Tuning a minibinder against a transposase zinc-finger domain

Target, the zinc-finger of the bacterial transposase IS204/IS1001/IS1096/IS1165: MNSRDIISLGLGLEAPWEIKGQILDTEKVPYELRLTIKADRGAKYPCPVCGAMCKARDFKVKTWRHLNFFQHHCYITAPVPRIRCEHHGVKQITVPWASKGSKFTLLFEQAAMVLVRDKPVLTAARILEMKDKRLWPTTRERRRMWSRWSPICPEPSSPA

Starting binder, 76 residues: SEEEVLRQMRPHFRAFRRKLRRAANAPPGEFRRAKRELRREWRKMLRFIESLIKSGEGIDEEFVLFFYSFMYQLFQ

Structure prediction before any mutation:
Amino acid sequence: MNSRDIISLGLGLEAPWEIKGQILDTEKVPYELRLTIKADRGAKYPCPVCGAMCKARDFKVKTWRHLNFFQHHCYITAPVPRIRCEHHGVKQITVPWASKGSKFTLLFEQAAMVLVRDKPVLTAARILEMKDKRLWPTTRERRRMWSRWSPICPEPSSPA
Amino acid sequence: SEEEVLRQMRPHFRAFRRKLRRAANAPPGEFRRAKRELRREWRKMLRFIESLIKSGEGIDEEFVLFFYSFMYQLFQ
């Protein structure tokens, strides 16, 4: 199971939406995991007003910040369809992973909200940015985390 | 199989997404209860992921450690 599968599960992607590509950009600091979501060719989309199934008239490419994958920033790019509904004219559909007009995925916004409700703002920002490897457990901390969860989690599979 | 593992994980992630949304949007008087329910759902996901690691079902250690460390900070 790889990052594509895990992120697809987290977003709850279902037909017609599918992750079609991923790139780890190591020229950035922190590294960026960039994912492309596309719909199957010839897919129809429901009118946001009446639900009538319509073909895309055209697409507008959008990018959203998603939850970090490890220390990497994660971005999702997709062509967002605009449809022509017989009754409601040209409408851009709402994708399942983001609110209309947002630059962030729903998961990112919801996780950020939970963090700021329960932590100092600076602490929440550090967790979400994850620019500093100090926020990630070392090998010793990983073993300590396993021992905290030992009734539920067996010893980590780490041969080194 | 990998497809079977993904099929089994899907309801766990769906439940987690619902509970996360509830906690993010909960009124102030309901936030702590909503967060406890989210924590319970997270523990269910952890148990399932740990069973996959024991069986060798293609989930790597780095994913488990990322999931633990990020969610651990969420529930501090």
């Amino acid at each position: 199971m790889n990052s594509r599968d895990i992120i697809s599960l987290g977003l709850g992607l279902e037909a017609p939406w599918e992750i079609k590509g991923q790139i780890l950009d190591t020229e950035k600091v922190p590294y960026e995991l960039r994912l492309t979501i596309k719909a199957d060719r010839g897919a129809k989309y429901p009118c946001p007003v009446c639900g009538a199934m319509c073909k895309a008239r055209d697409f507008k490419v959008k990018t959203w910040r998603h939850l970090n994958f490890f220390q990497h920033h994660c971005y999702i790019t997709a062509p967002v369809p605009r449809i022509r509904c017989e009754h409601h004219g040209v409408k851009q559909i709402t994708v399942p992973w983001a609110s209309k007009g947002s630059k962030f995925t729903l998961l990112f916004e919801q996780a950020a909200m939970v963090l700021v409700r329960d932590k100092p703002v600076l602490t929440a920002a550090r967790i979400l940015e994850m620019k500093d490897k100090r926020l990630w457990p070392t090998t010793r901390e990983r073993r300590r985390m396993w021992s905290r969860w030992s009734p539920i989690c067996p010893e980590p599979s780490s041969p080194a | 199989s990998e497809e079977e593992v993904l099929r089994q994980m899907r309801p766990h992630f769906r439940a987690f997404r619902r509970k996360l949304r509830r906690a993010a949007n909960a009124p102030p008087g309901e936030f702590r209860r909503a967060k406890r329910e989210l924590r319970r759902e997270w523990r269910k996901m952890l148990r399932f992921i740990e069973s996959l690691i024991k069986s060798g079902e293609g989930i790597d250690e780095e994913f488990v450690l990322f999931f633990y460390s990020f969610m651990y900070q969420l529930f501090q």

The site on the target combined an N-terminal patch (M1 to G12), a loop (L67 to F70) and a mostly helical stretch (L107 to K119), with I127 nearby. Much of it was hydrophobic, with charges at D5, R117 and D118. The binder's first helix reached from target M1 to R117, its second faced V114 and D118, and its third met the loop. All structures and binding outcomes here were predicted, not measured. Swaps always refer to the binder.

K35Y+F63I was predicted to bind better than the start and became the running best. On the second helix, lysine had formed a salt bridge with target D118; tyrosine hydrogen-bonded to it and also packed on V114, plausibly suiting a spot where polar and greasy surface meet. On the third helix, I63 kept target I6 and added M1 and N2. Either swap could have supplied the gain.

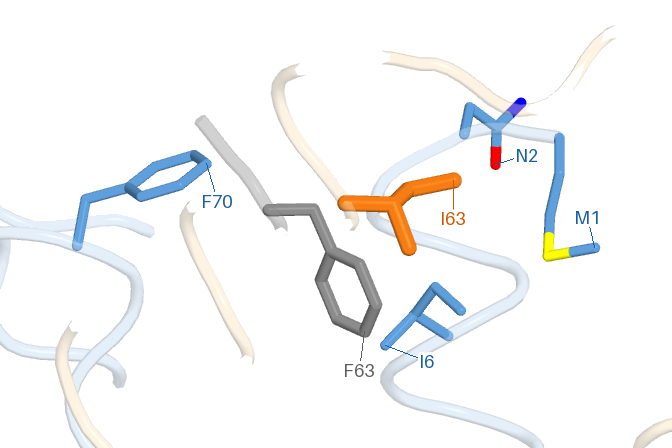
F63I near target M1, N2, I6 and F70, with the old side chain gray, the new one orange and target residues blue. In every panel, a dashed line is a polar contact in that particular model; only those that persist from model to model count as bonds in the text.

With E2V+V5E+M9K, predicted binding was weaker. Valine lost E2's hydrogen bond to the target M1 backbone, and neither new charged residue held a steady contact. Binder M9 had rested on target M1 and L9, so this end of the first helix probably needed hydrophobic cover.

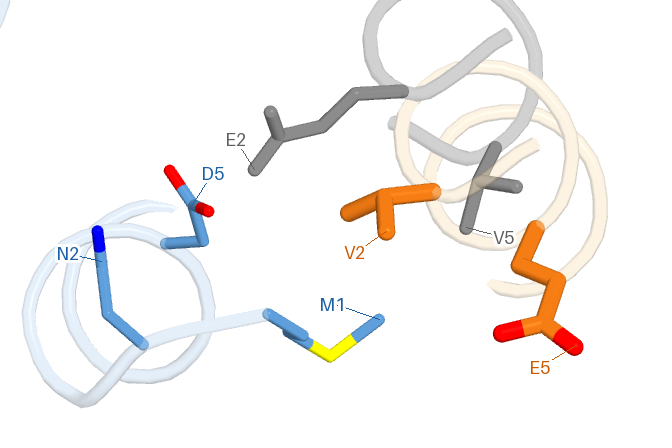
E2V and V5E beside target M1, N2 and D5.

F13Y+Q76M was also predicted to bind worse. Tyrosine stayed on target L9 and G10 but lost I6, and neighbouring binder R17 lost its hydrogen bond to the target L9 backbone. The added hydroxyl may have fitted poorly there. The binder's terminal residue also gave up a backbone hydrogen bond to target K119.

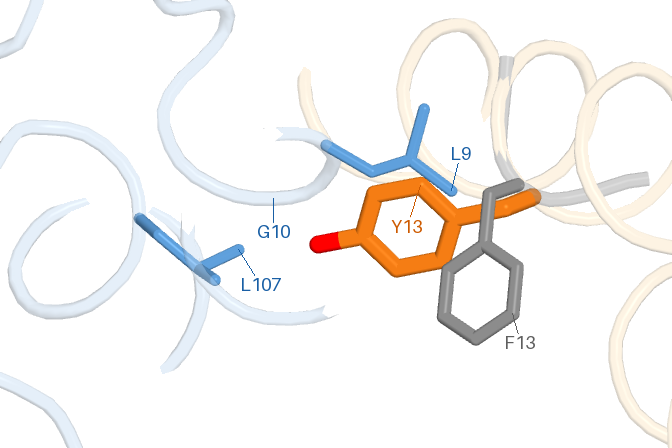
F13Y near target L9, G10 and L107, with the old binder overlaid on the new pose.

M9L+F66H+Q73N had stronger predicted binding, and all three swaps were carried forward. Leucine preserved the packing on target M1 and L9, and asparagine that on I127. Histidine gave up target I6 and F69 and only grazed F70, while binder F67 picked up I6. These contacts offered no clear reason for the gain.

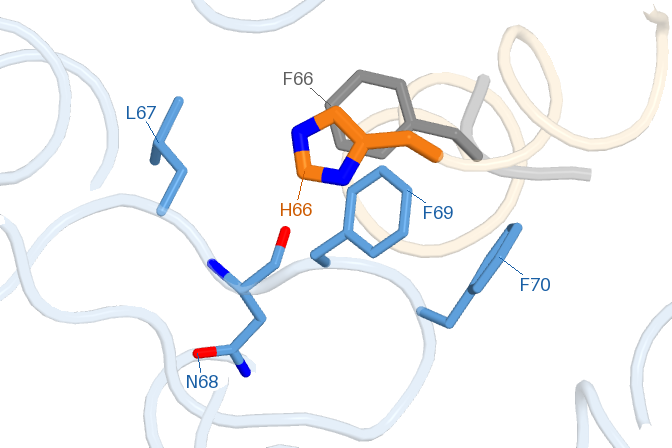
F66H beside target L67 to F70, with the old binder overlaid on the new pose.

Predicted binding weakened with F13M+F70M, and the pose shifted. M13 kept target L9 but lost G10. Binder F70 had nestled among target L67, N68, A111 and L128, whereas methionine just brushed L67. Flexible chains seemed poor substitutes for the flat rings.

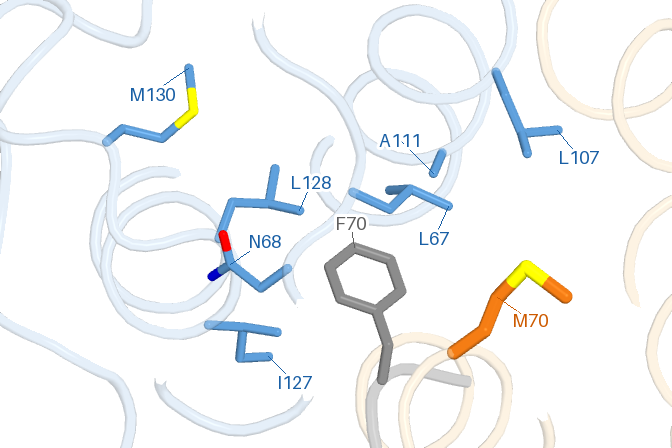
F70M among target L67, N68, A111 and L128.

F13M+I59V+E62S was predicted to bind worse as well. M13 again missed target G10, the shorter valine in the loop before the third helix hardly reached target M1, and serine lost a salt bridge to target R148. The three losses could not be separated.

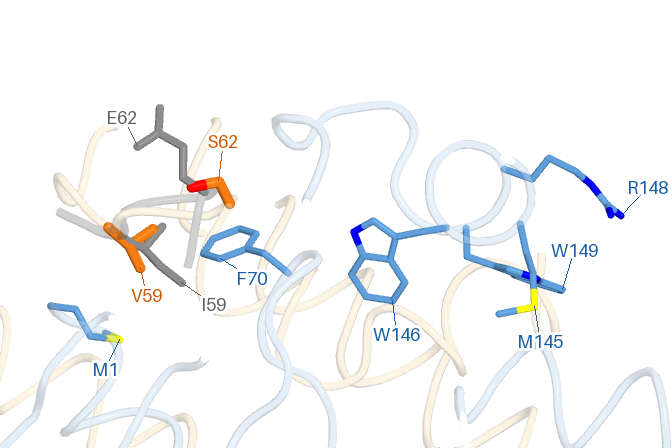
E62S and I59V near target M1, F70 and R148.

For L9I+R10G+F31R, predicted binding was far weaker. Both first-helix swaps withdrew from target L9, and glycine may have loosened the helix. Binder F31 had covered target V114, R117 and D118; arginine kept only R117, setting one positive charge against another.

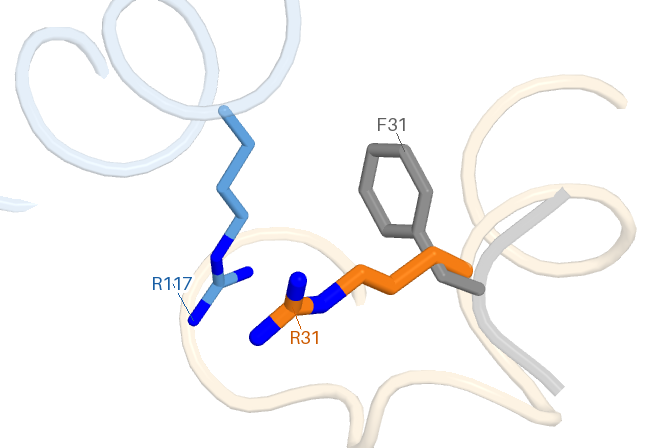
F31R beside target R117, with the old binder overlaid on the new pose.

R17K+A23L+E62T was predicted to bind far worse, and no reliable complex emerged. Binder R17 had hydrogen-bonded to the backbone of target L9 and G10 while packing on L11 and L107, a role lysine's single amino group may fill poorly. But binder A23 had also bonded through its backbone to target R117, and E62 had paired with R148, so the cause stayed open.

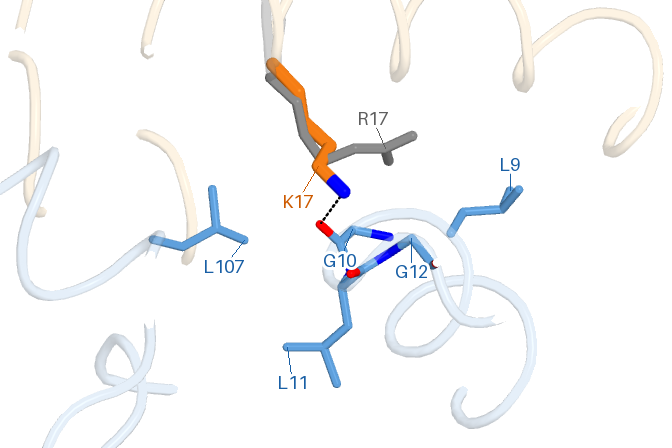
R17K near target L9 to G12 and L107.

Y35R+D60E+I63F gave weaker predicted binding. Arginine restored a salt bridge with target D118 but abandoned V114, consistent with tyrosine's ring being useful. F63 traded target W149 for M1 and I6, and E60 made no lasting contact.

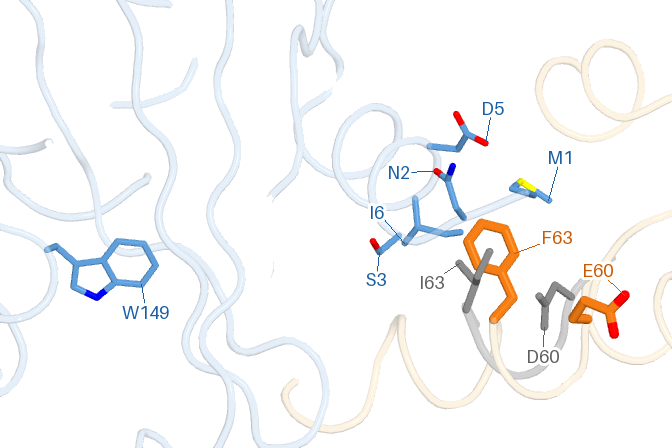
I63F and D60E near target M1, N2, I6 and W149.

With R10K+L20A+F31I, predicted binding was far weaker, and the binder could not be placed with confidence. The original residues had packed on target L9, Q110 and the V114 to D118 patch, respectively. Shrinking positions 20 and 31 together plausibly removed too much hydrophobic surface.

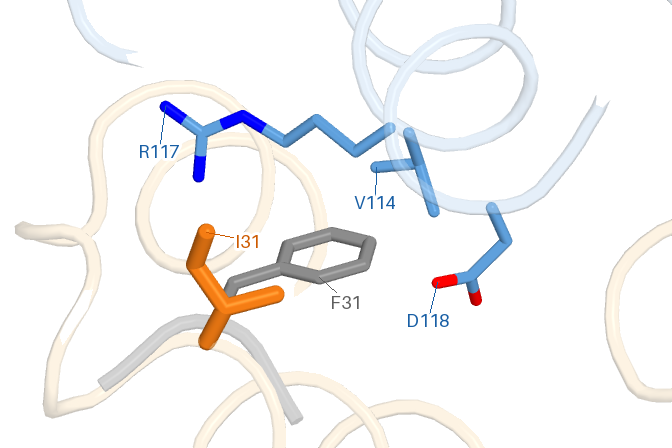
F31I near target V114, R117 and D118.

F31S+H66D+F67N, too, was predicted to bind far worse. Serine barely reached target R117, and asparagine kept only a trace of the packing on target I6, although D66 did meet target F69. Two rings had become small polar groups, probably leaving greasy surface uncovered.

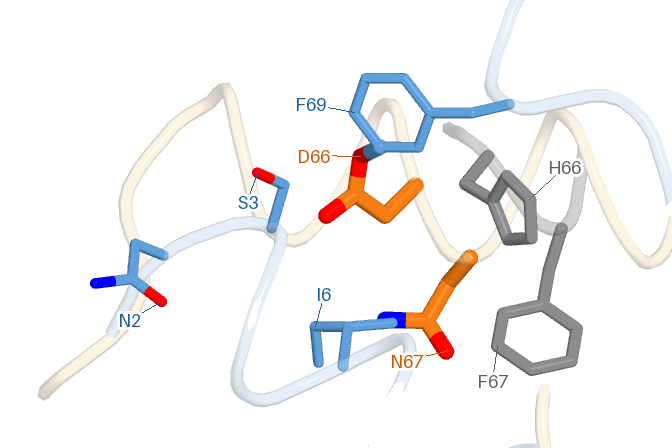
H66D and F67N near target I6 and F69, with the old binder overlaid on the new pose.

Y35D+E62I made predicted binding far weaker. Aspartate replaced tyrosine's packing and hydrogen bond with a negative charge beside target D118, a likely repulsion, although binder R39 now paired with D118. Isoleucine exchanged the bridge to target R148 for packing on target F70.

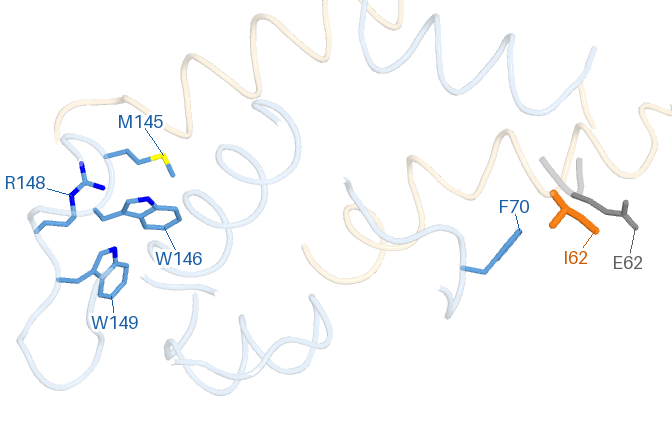
E62I near target F70 and R148.

A24L+F70M was predicted to bind far worse. At the end of the first helix, leucine added target V114 to alanine's contacts, but binder R17 came off target L11 and L107, so the bulk may have displaced the helix. M70 lost all steady contact.

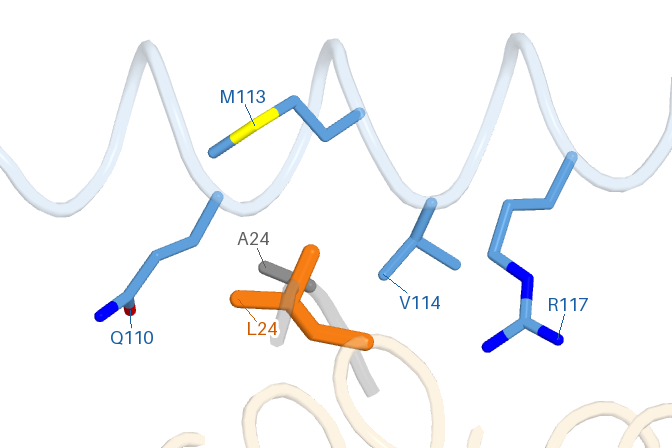
A24L beside target Q110, M113, V114 and R117.

Predicted binding was weaker for A26W+P28D+F67M. In the loop after the first helix, W26 kept the backbone hydrogen bond to target R117. D28 added a salt bridge to that arginine, and M67 still packed on target I6. The contacts did not account for the decline.

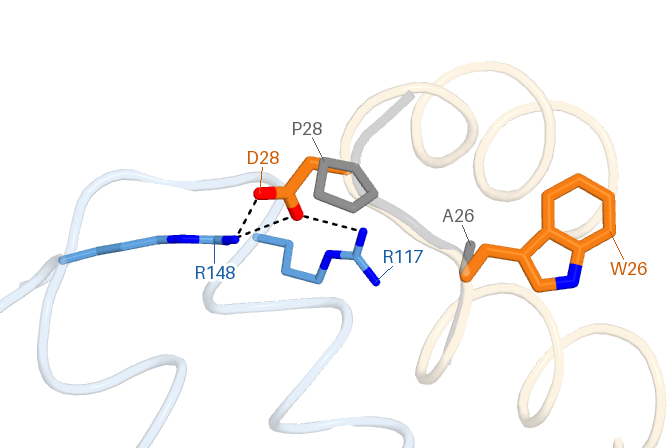
A26W and P28D with target R117 and R148.

A24P+L65I+F70M had far weaker predicted binding. Proline added target V114, but binder A23 lost its hydrogen bond to target R117, perhaps because proline distorted the helix end. I65 gained packing on target F69 and F70, while M70 retained only L67 of the ring's partners.

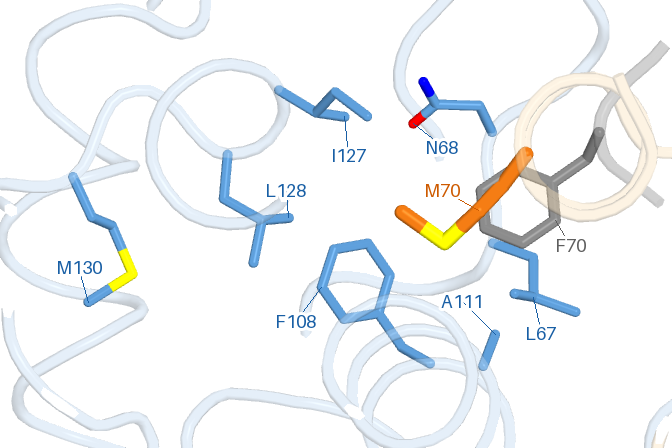
F70M among target L67, N68, A111 and L128.

L6V+H66L was predicted to bind worse. Valine kept target M1, D5 and L9, and L66 packed on target F70, which histidine had only skimmed. Binder R17 lost its bond to the target G10 backbone, but the swapped residues' own contacts gave no explanation.

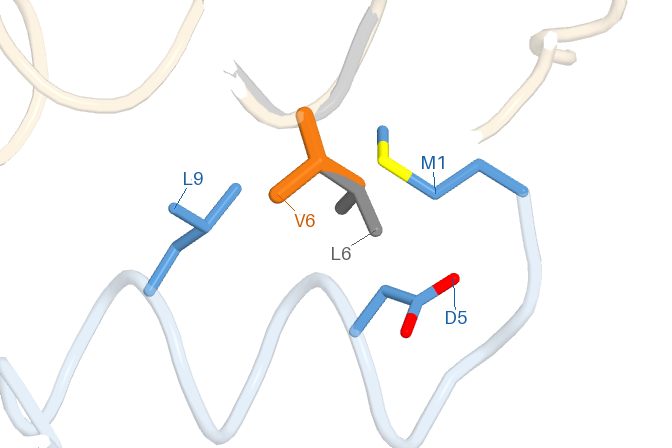
L6V against target M1, D5 and L9, with the old binder overlaid on the new pose.

D60E+E62S+Y72R was predicted to bind better and became the running best. E60 still only grazed target M1, S62 lost the bridge to R148, and R72 lost tyrosine's packing on L135. The pose shifted, however: binder H66 formed a backbone hydrogen bond with target F70, and binder F75 took over target V114 and L115 from L74. Any benefit was probably indirect. D60E and E62S had each appeared in a mutant predicted to bind worse, a reminder that a group's result need not apply to each member.

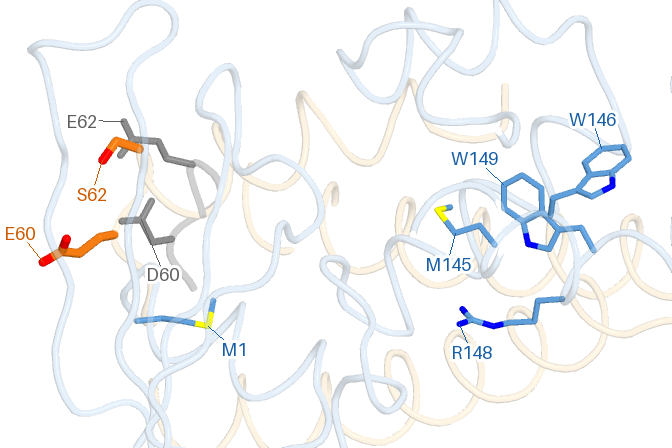
E62S and D60E near target M1, R148 and W149.

L9Y+A23D+P27E was predicted to bind far worse, with no dependable pose. Tyrosine may have been too large where leucine had met target M1 and L9. The new acids replaced a residue whose backbone bonded to target R117 and another that grazed it; charges opposite to that arginine did not rescue the mutant.

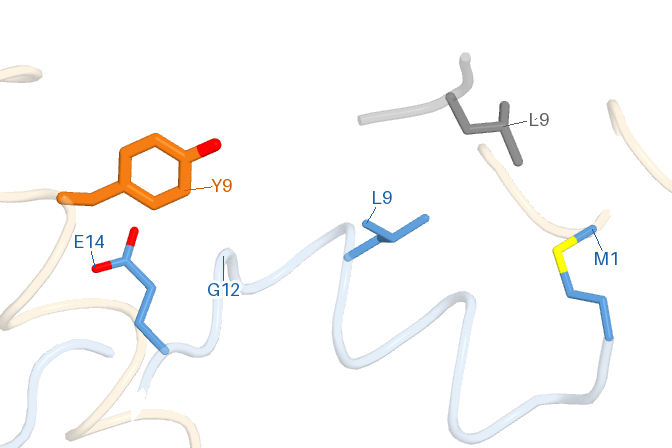
L9Y near target M1, L9, G12 and E14, with the mutant overlaid on the earlier pose.

With I63F+F70L, predicted binding was weaker. F63 added target M1 and S3 to its contact with N2, but leucine lost target L67 and scarcely touched N68. Binder H66 also lost its backbone bond to target F70, suggesting a looser hold on the loop.

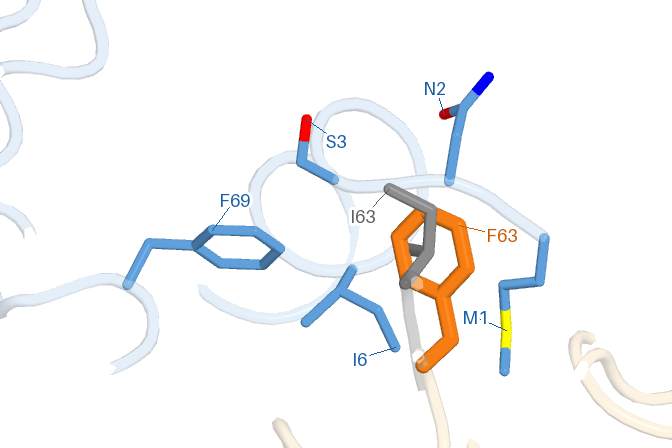
I63F near target M1, N2, S3, I6 and F69.

The overall best carried M9L+K35Y+D60E+E62S+F63I+F66H+Y72R+Q73N. It was predicted to bind far better than the start, with a confidently modelled interface.

Final binder: SEEEVLRQLRPHFRAFRRKLRRAANAPPGEFRRAYRELRREWRKMLRFIESLIKSGEGIEESIVLHFYSFMRNLFQ

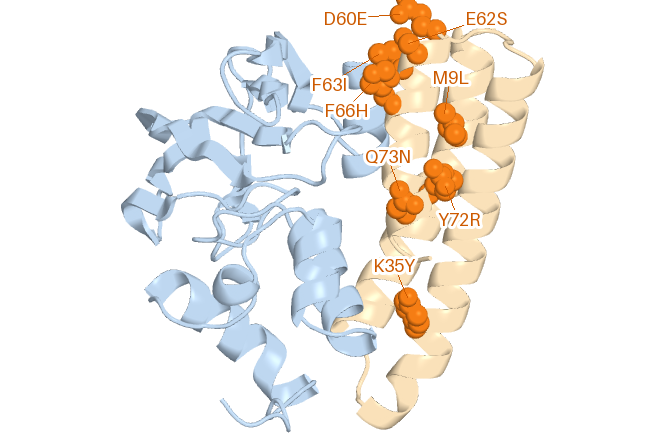
The final complex, with the target pale blue, the binder pale orange and changed side chains as orange spheres.

No swap was tested alone, so the lessons rest on patterns. At the target's N-terminal patch, the predictions favored leucines at binder positions 6 and 9, phenylalanine at 13, isoleucine at 63, and arginine at 17 to bond with exposed backbone. Around target R117, they favored small alanines at binder 23 and 24, whose backbone made the hydrogen bonds. Target V114 and D118 were best served by binder F31 and Y35, and the target loop by binder H66, F67 and F70. Every mutant that replaced binder F13, F31 or F70 was predicted to bind worse.

The predictions disfavored like charges facing target R117 or D118, charged or small polar residues over hydrophobic patches, and bulk or proline at the end of the first helix. Extra salt bridges were no guarantee of stronger predicted binding; well-fitted hydrophobic packing, backed by backbone hydrogen bonds, was the better guide.